Side-chain swaps in a minibinder against a gammaproteobacterial phosphatase

The target was a phosphatase from Gammaproteobacteria, possibly a single domain of it.

Target sequence: MLKVLKNYYQISKMIHTSAQPTVDQFSIIKNSNIETIINLAKTDSPNAIENEAEIASENSMDYIHIPVDFEKPTATELDSFFNIMEQFSNKNVLIHCAYNWRVSCFIYLYRVVKMNISKDIAEKDMLNVWQPNETWQIFINNNIKKRDEK

Starting binder: MSEEVERELREAVEAALRSGRRHRVIIIEFDEDGPVVYEVDFPRYGDGQSVDEIVAAVKADARRRRRRR

Folding the sequences together gives this model.
């Protein structure tokens, strides 16, 4: 049952988000029909698992690592995330970082920019995870505004 | 490729060769020129290849993708 994952939040039928799972929780994740793990944490993030890619492969799950800098997120990191989300749109995915904070903001942007979900709906889901700090609010605003101009 | 990314990739390749089921591993590293994408699609890269051969092919593919853009 995925609700045992720290800071778990389900965005949609196929999109699950959480904080860093423990090593022991990967069997629960596999048995919950998750097909793909997307890790946005850096290797020096709290509770990071040194061999997470190996553990995912041992469970025959896809593994994607996009290390996102919590202090200085970039549009390049976001674009890589968008590309991955589109490639895996037909899979049951679990997206995690250390606390689900980076993930909640990146998934907000994906839903608004790529899926055309209303800002109000997407924001409610993000706020159930955390209230973005100033750095992340600026990042969000810039990446909404930048996409609208083009 | 950082030493950390290479270890991450090698460990995943070793585990995937034991598992036998189809899955993908994608590790992204960011430098001044943007993302470097290391991708392995099992079993395409598993049949008759060593870990060293798979890693070398993944590195070469990543350089080719970078050059196309």
């Amino acid at each position: 049952m995925l609700k045992v994952l720290k800071n778990y939040y389900q965005i949609s039928k196929m999109i699950h988000t959480s904080a860093q799972p423990t090593v022991d929780q990967f069997s629960i994740i596999k048995n919950s029909n998750i097909e793909t793990i997307i890790n946005l944490a850096k290797t020096d993030s709290p509770n990071a698992i040194e061999n997470e890619a190996e553990i995912a492969s041992e469970n025959s799950m896809d593994y994607i690592h996009i290390p996102v800098d919590f202090e200085k997120p970039t549009a390049t990191e976001l674009d890589s995330f968008f590309n991955i989300m589109e490639q895996f749109s037909n899979k049951n995915v679990l997206i995690h970082c250390a606390y689900n904070w980076r993930v909640s903001c990146f998934i907000y942007l994906y839903r608004v920019v790529k899926m055309n979900i209303s800002k109000d709906i997407a924001e409610k889901d993000m706020l159930n995870v955390w209230q973005p700090n100033e750095t992340w609010q600026i990042f969000i605003n810039n990446n909404i505004k930048k996409r609208d101009e083009k | 490729m950082s030493e950390e990314v290479e270890r991450e990739l090698r460990e995943a390749v070793e585990a995937a060769l034991r598992s036998g089921r189809r899955h993908r591993v994608i590790i992204i590293e960011f430098d001044e020129d943007g993302p470097v994408v290391y991708e392995v699609d099992f079993p395409r890269y598993g049949d008759g290849q060593s870990v060293d051969e798979i890693v070398a092919a993944v590195k070469a593919d990543a350089r080719r993708r970078r050059r196309r853009r």

All structures and binding effects described here were computed, and none was measured.

The first step, E8→Q + E11→R, gave higher predicted affinity. In the binder's first helix, E11 had sat close to the like charge of target E54. Arginine instead formed a salt bridge with target E50 and packed against N51 and E54. Q8 gave up glutamate's hydrogen bond to target H65 and only grazed the surface. Both swaps removed negative charge near an acidic patch, which probably explained the gain. They were carried forward in the parent sequence, the best design so far.

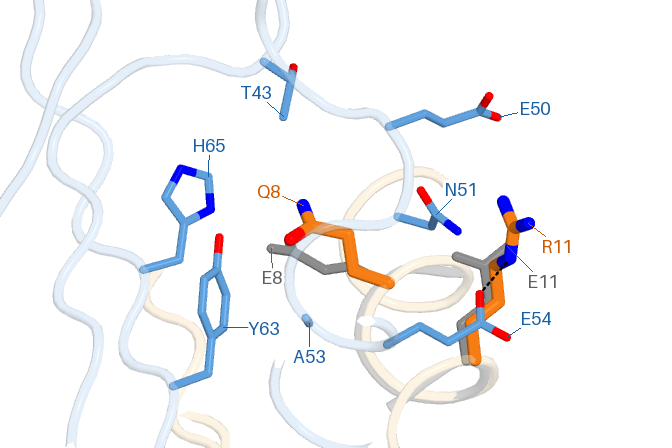
E8→Q and E11→R near target E50, N51, E54 and H65, with old side chains gray, new ones orange and target residues blue. Throughout, dashed lines are the polar contacts of just the one model drawn; the discussion ignores those that don't recur across predictions.

R24→F + F30→L made a much poorer predicted binder. Both positions lay on the binder's first strand. F24 kept the backbone hydrogen bonds to target D62 and Y63 but lost arginine's bond to Q87. F30 had spread across target I66, P67, T76, E77 and S80, whereas leucine reached only E77. Losing that broad aromatic contact seemed the likelier cause, though the swaps were not tested separately.

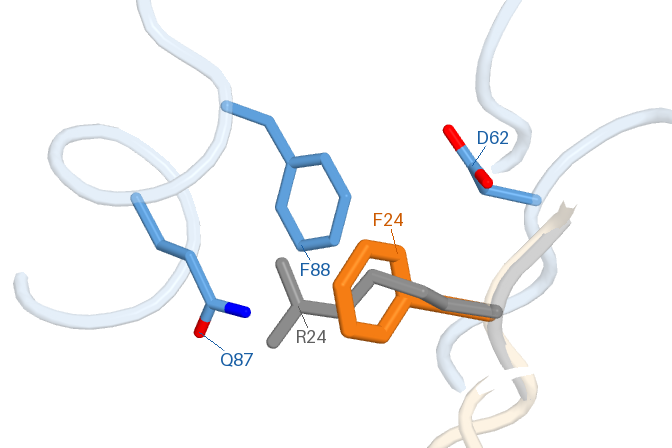
R24→F beside target D62, Q87 and F88.

With R11→E + A12→L, the modelled interface deteriorated sharply. Glutamate at position 11 gave up the salt bridge to target E50 and again faced the negative charge of E54. L12 still packed on target A53, but binder A15 lost touch with target S57, and binder H23 with S60 and M61. Charge repulsion and a bulky residue propping the helix away could both have contributed.

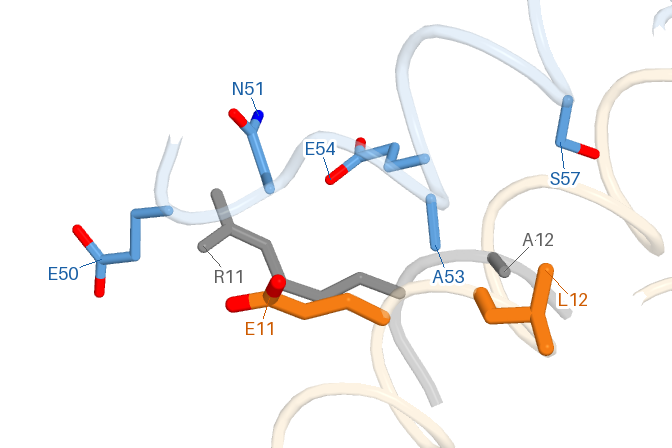
R11→E and A12→L opposite target E50, N51, A53, E54 and S57.

Q8→R + R11→K left predicted affinity about the same, and the parent sequence stayed in place. R8 hydrogen-bonded to target H65, where glutamine had made only glancing contact. K11 rested against target E54 but lacked arginine's salt bridge to E50. A gain at one position may have offset a loss at the other, or a positive charge at 11 may have mattered more than any particular pairing.

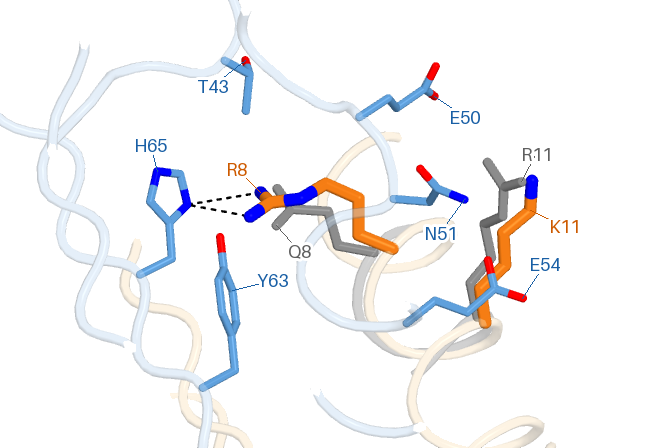
Q8→R and R11→K near target E50, E54 and H65.

The next step, V25→T + F30→Y, was predicted to leave the stability of the complex essentially unchanged, and was not kept. On the binder's first strand, T25 turned a faint contact with target S57 into a hydrogen bond. Y30 preserved the ring's packing on target I66, P67, T76 and E77 and hydrogen-bonded to S80, while binder I26 lost contact with target I84. New hydrogen bonds often add little, since polar groups must shed water to form them.

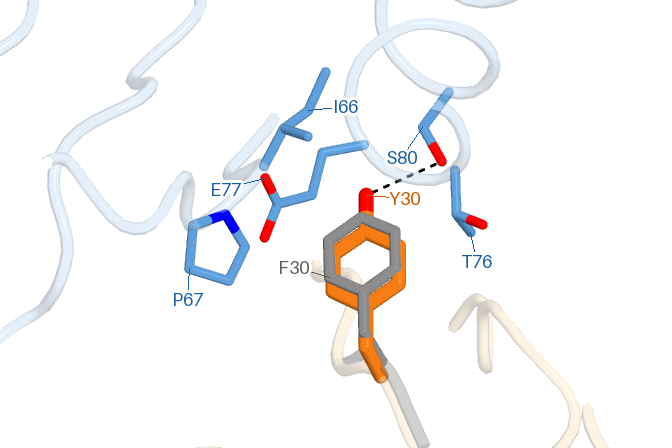
F30→Y against target I66, P67, T76, E77 and S80.

E4→M + A12→L was predicted to destabilize the complex. Near the start of the binder's first helix, M4 packed on target T43 without the hydrogen bond glutamate had made. L12 sat on target A53, and the losses seen with the earlier leucine recurred: binder A15 left target S57, and binder H23 left S60 and M61. The repetition suggested that leucine was too large for this spot.

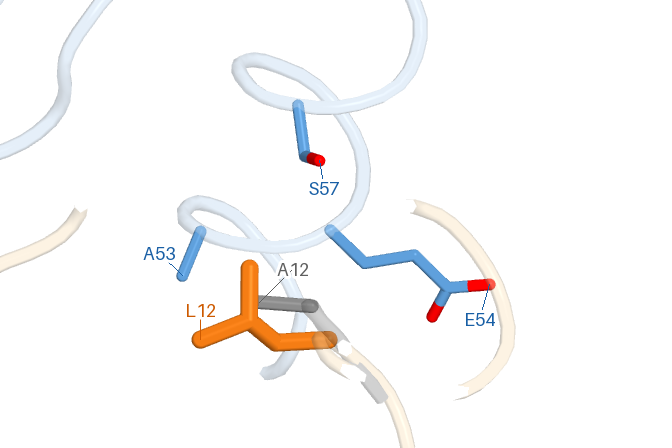
A12→L facing target A53, E54 and S57.

A15→G + V25→L produced a predicted binder on a par with the parent sequence, which was retained. Without its methyl group, helix position 15 only brushed target E54 and S57, on which alanine had packed. On the strand, the longer L25 settled against target Y63, which valine had hardly reached, and binder Q8 picked up a hydrogen bond to target H65. These changes may have cancelled out.

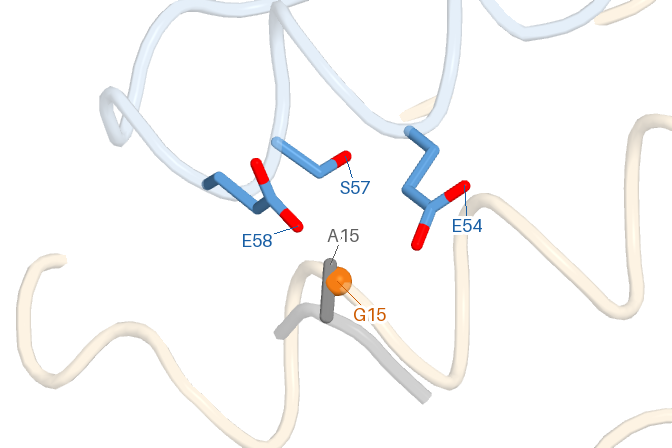
A15→G near target E54, S57 and E58.

Predicted affinity was lower for R7→Q + A12→D. Binder R7, also in the first helix, had formed a salt bridge with target E50, and glutamine found no lasting partner. D12 traded alanine's packing on target A53 for a tenuous approach to A53 and E54, and the salt bridge between binder R18 and target E58 disappeared. Removing a positive charge and adding a negative one probably both suited this acidic surface poorly.

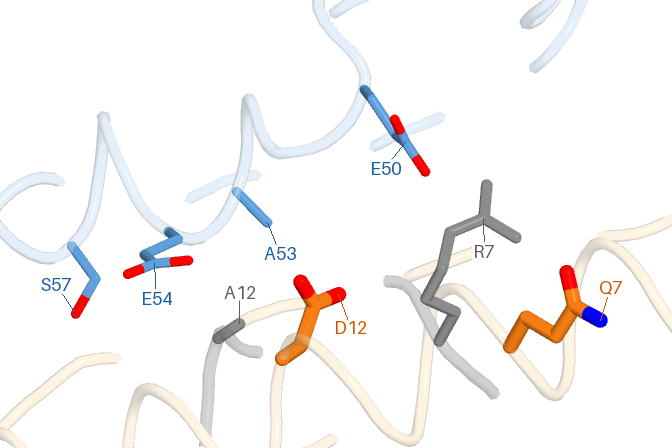
R7→Q and A12→D across from target E50, A53, E54 and S57.

The modelled interface deteriorated with E4→Y + Q8→K. Y4 leaned on target T43 but lacked glutamate's hydrogen bond, while K8 gained a bond to target H65. Methionine at position 4 had lost the same T43 bond in another unfavorable pair, which hinted that glutamate was useful there. Neither replacement was made alone, however, so lysine could not be excluded as the cause.

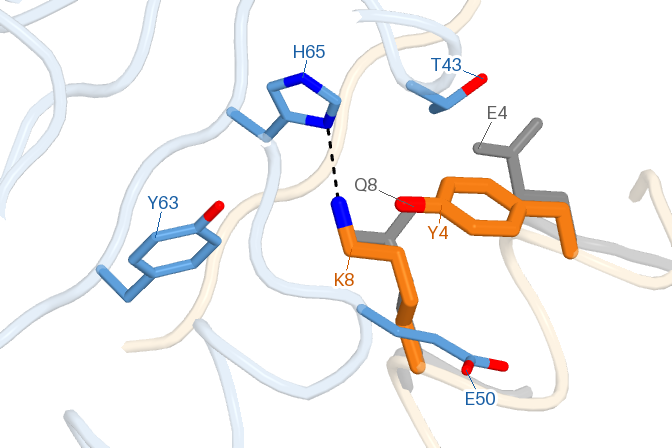
Q8→K and E4→Y near target T43, E50, Y63 and H65.

H23→L + V58→I made no appreciable difference to predicted affinity and was set aside. At the start of the binder's first strand, leucine covered target S57, S60 and M61 as histidine had, without the hydrogen bond to S57. Binder position 58, in the second helix, had no persistent target contact with either residue. A few packing contacts elsewhere lapsed. Filling the space at 23 appeared to matter more than that hydrogen bond.

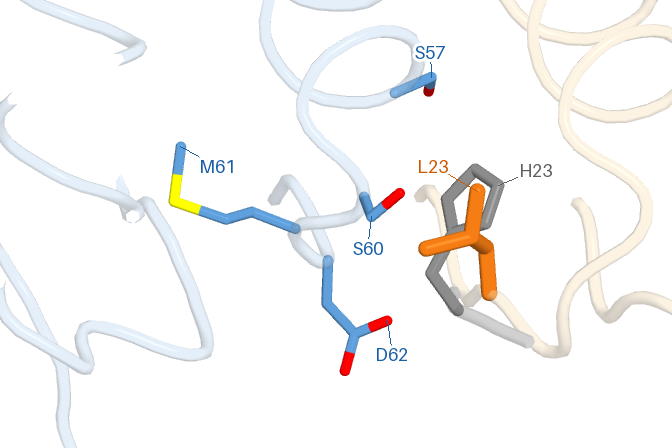
H23→L beside target S57, S60, M61 and D62.

After H23→R + F30→Y, the modelled interface was about as good as before, so the parent sequence again stood. R23 packed on target S57 and hydrogen-bonded to S60, but no longer covered M61. Y30 again kept the ring contacts and bonded to target S80. With two neutral pairs containing it, tyrosine looked like an acceptable substitute for phenylalanine, without an evident advantage.

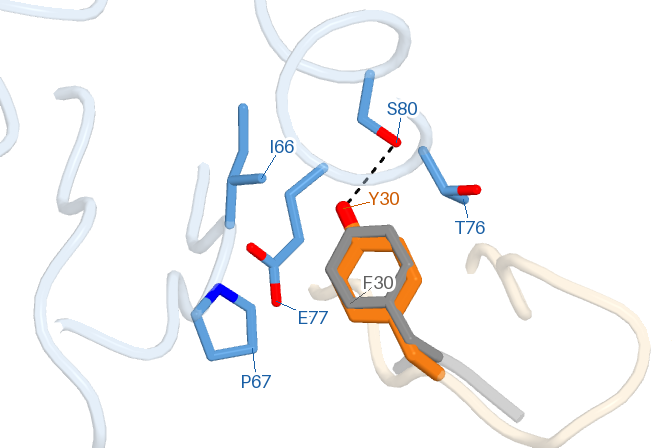
F30→Y with target I66, P67, T76, E77 and S80.

A15→V + R68→A was predicted to stabilize the complex. Valine kept alanine's packing on target E54 and S57 and extended it to E58, although binder R18 lost its salt bridge to that residue. Position 68, at the end of the binder's second helix, made no sustained target contact before or after. Fuller packing at 15 was thus the more plausible explanation, though an indirect effect of A68 remained possible. Both swaps entered the parent sequence.

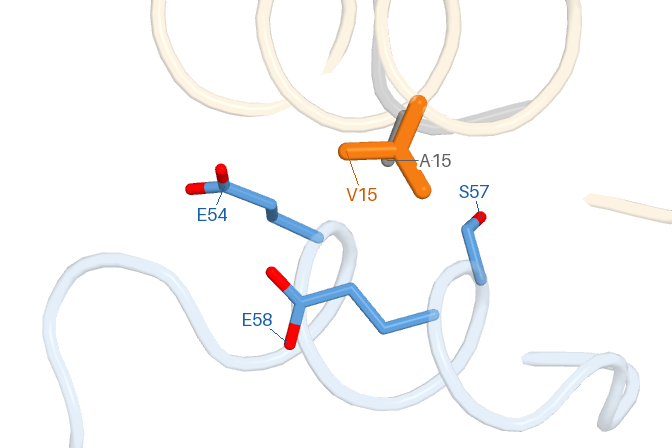
A15→V against target E54, S57 and E58.

R21→L + R22→T yielded a poorer predicted binder. These residues lay in the loop joining the binder's first helix and strand. L21 packed on target S60 as arginine had, T22 lost a marginal contact with it, and binder H23 also slipped off S60. These small changes did not clearly explain the result. Removing two positive charges near an acidic surface, or altering the loop's shape, might have been responsible.

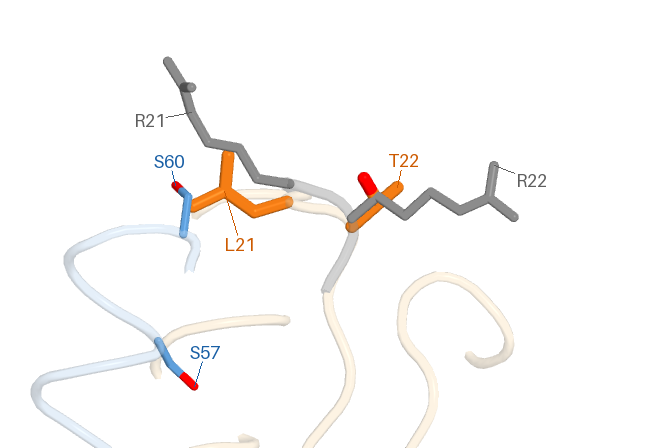
R21→L and R22→T near target S57 and S60.

Predicted affinity was far lower with R11→Y + I28→A. In this parent sequence, R11 packed on target N51 and E54 and made its salt bridge with E54. Tyrosine kept only the N51 contact. A28 preserved the strand's backbone hydrogen bonding to target H65, but binder A12 lost contact with target A53. The missing charge was a likely factor, and alanine, which favors strands less than isoleucine does, may also have loosened the binder's fold.

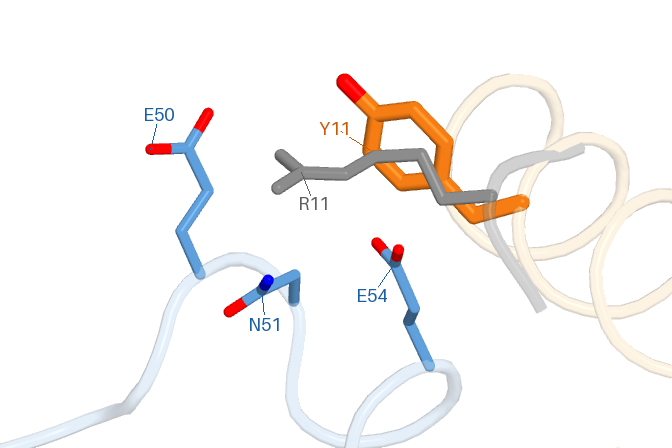
R11→Y near target E50, N51 and E54.

R22→Q + I27→R was predicted to destabilize the complex severely. Q22 lost the loop's faint contact with target S60. On the strand, I27 had packed against target H65, and arginine kept that contact and added a hydrogen bond. Yet binder H23 came away from target S60 and M61. Perhaps a long, charged side chain fitted badly where a compact hydrophobic one had been, though R22 had now been replaced in two unfavorable pairs.

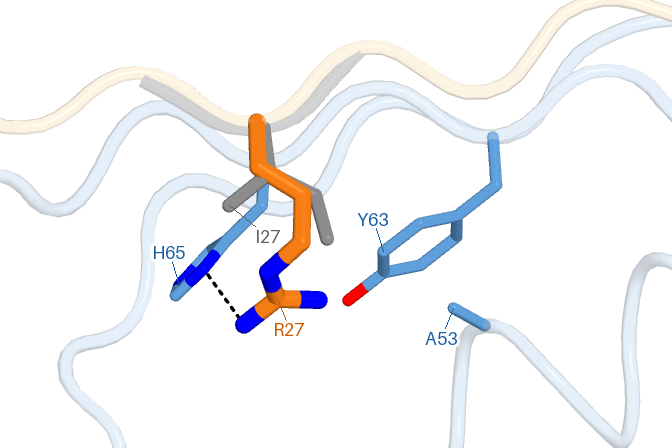
I27→R beside target A53, Y63 and H65.

With E14→A + E39→K, the modelled interface improved, and both swaps were kept. Neither position 14, in the binder's first helix, nor 39, in its second strand, made stable contact with the target before or after. Binder R24 even lost its hydrogen bond to target Q87 and its packing on F88. The contacts therefore did not explain the gain. A more positive binder may have been better attracted to the acidic site from a distance.

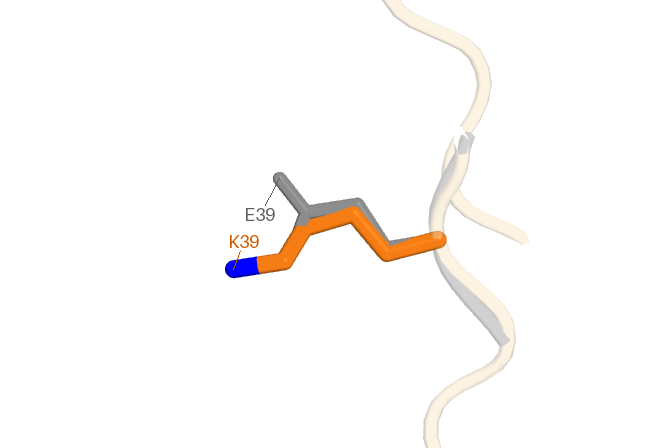
E39→K, with no target residue close enough to be drawn.

That design was the best overall, carrying E8→Q + E11→R + E14→A + A15→V + E39→K + R68→A. It was a far better predicted binder than the start, and its interface was modelled with confidence.

Final binder: MSEEVERQLRRAVAVALRSGRRHRVIIIEFDEDGPVVYKVDFPRYGDGQSVDEIVAAVKADARRRRRAR

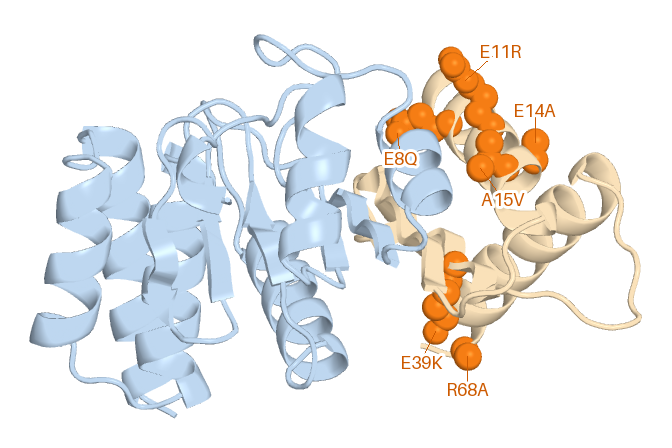
The whole final complex, with the target pale blue, the binder pale orange and side chains that differ from the start shown as orange spheres.

For this target, the predictions favored a binder strand paired through the backbone at positions 24, 26 and 28 with target D62, Y63 and H65. They favored keeping isoleucine at 27 and 28, a hydrophobic I26 against target I64, I84 and F88, and an aromatic ring at 30 spanning target I66, P67, T76, E77 and S80. Position 23 tolerated histidine, leucine or arginine, and the side-chain contacts of R24 appeared dispensable.

Along the binder's helix, the predictions favored positive charge at 7 and 11 facing target E50 and E54, a small alanine at 12 against target A53, and valine at 15 against target E54, S57 and E58. Keeping E4 and the loop arginines also looked prudent. Because every swap came in a pair, these preferences remained inferences. The changes to avoid, as predicted, were acidic residues facing the target's glutamates, bulk at 12, loss of the ring at 30, and trading the strand's isoleucines for tiny or charged side chains.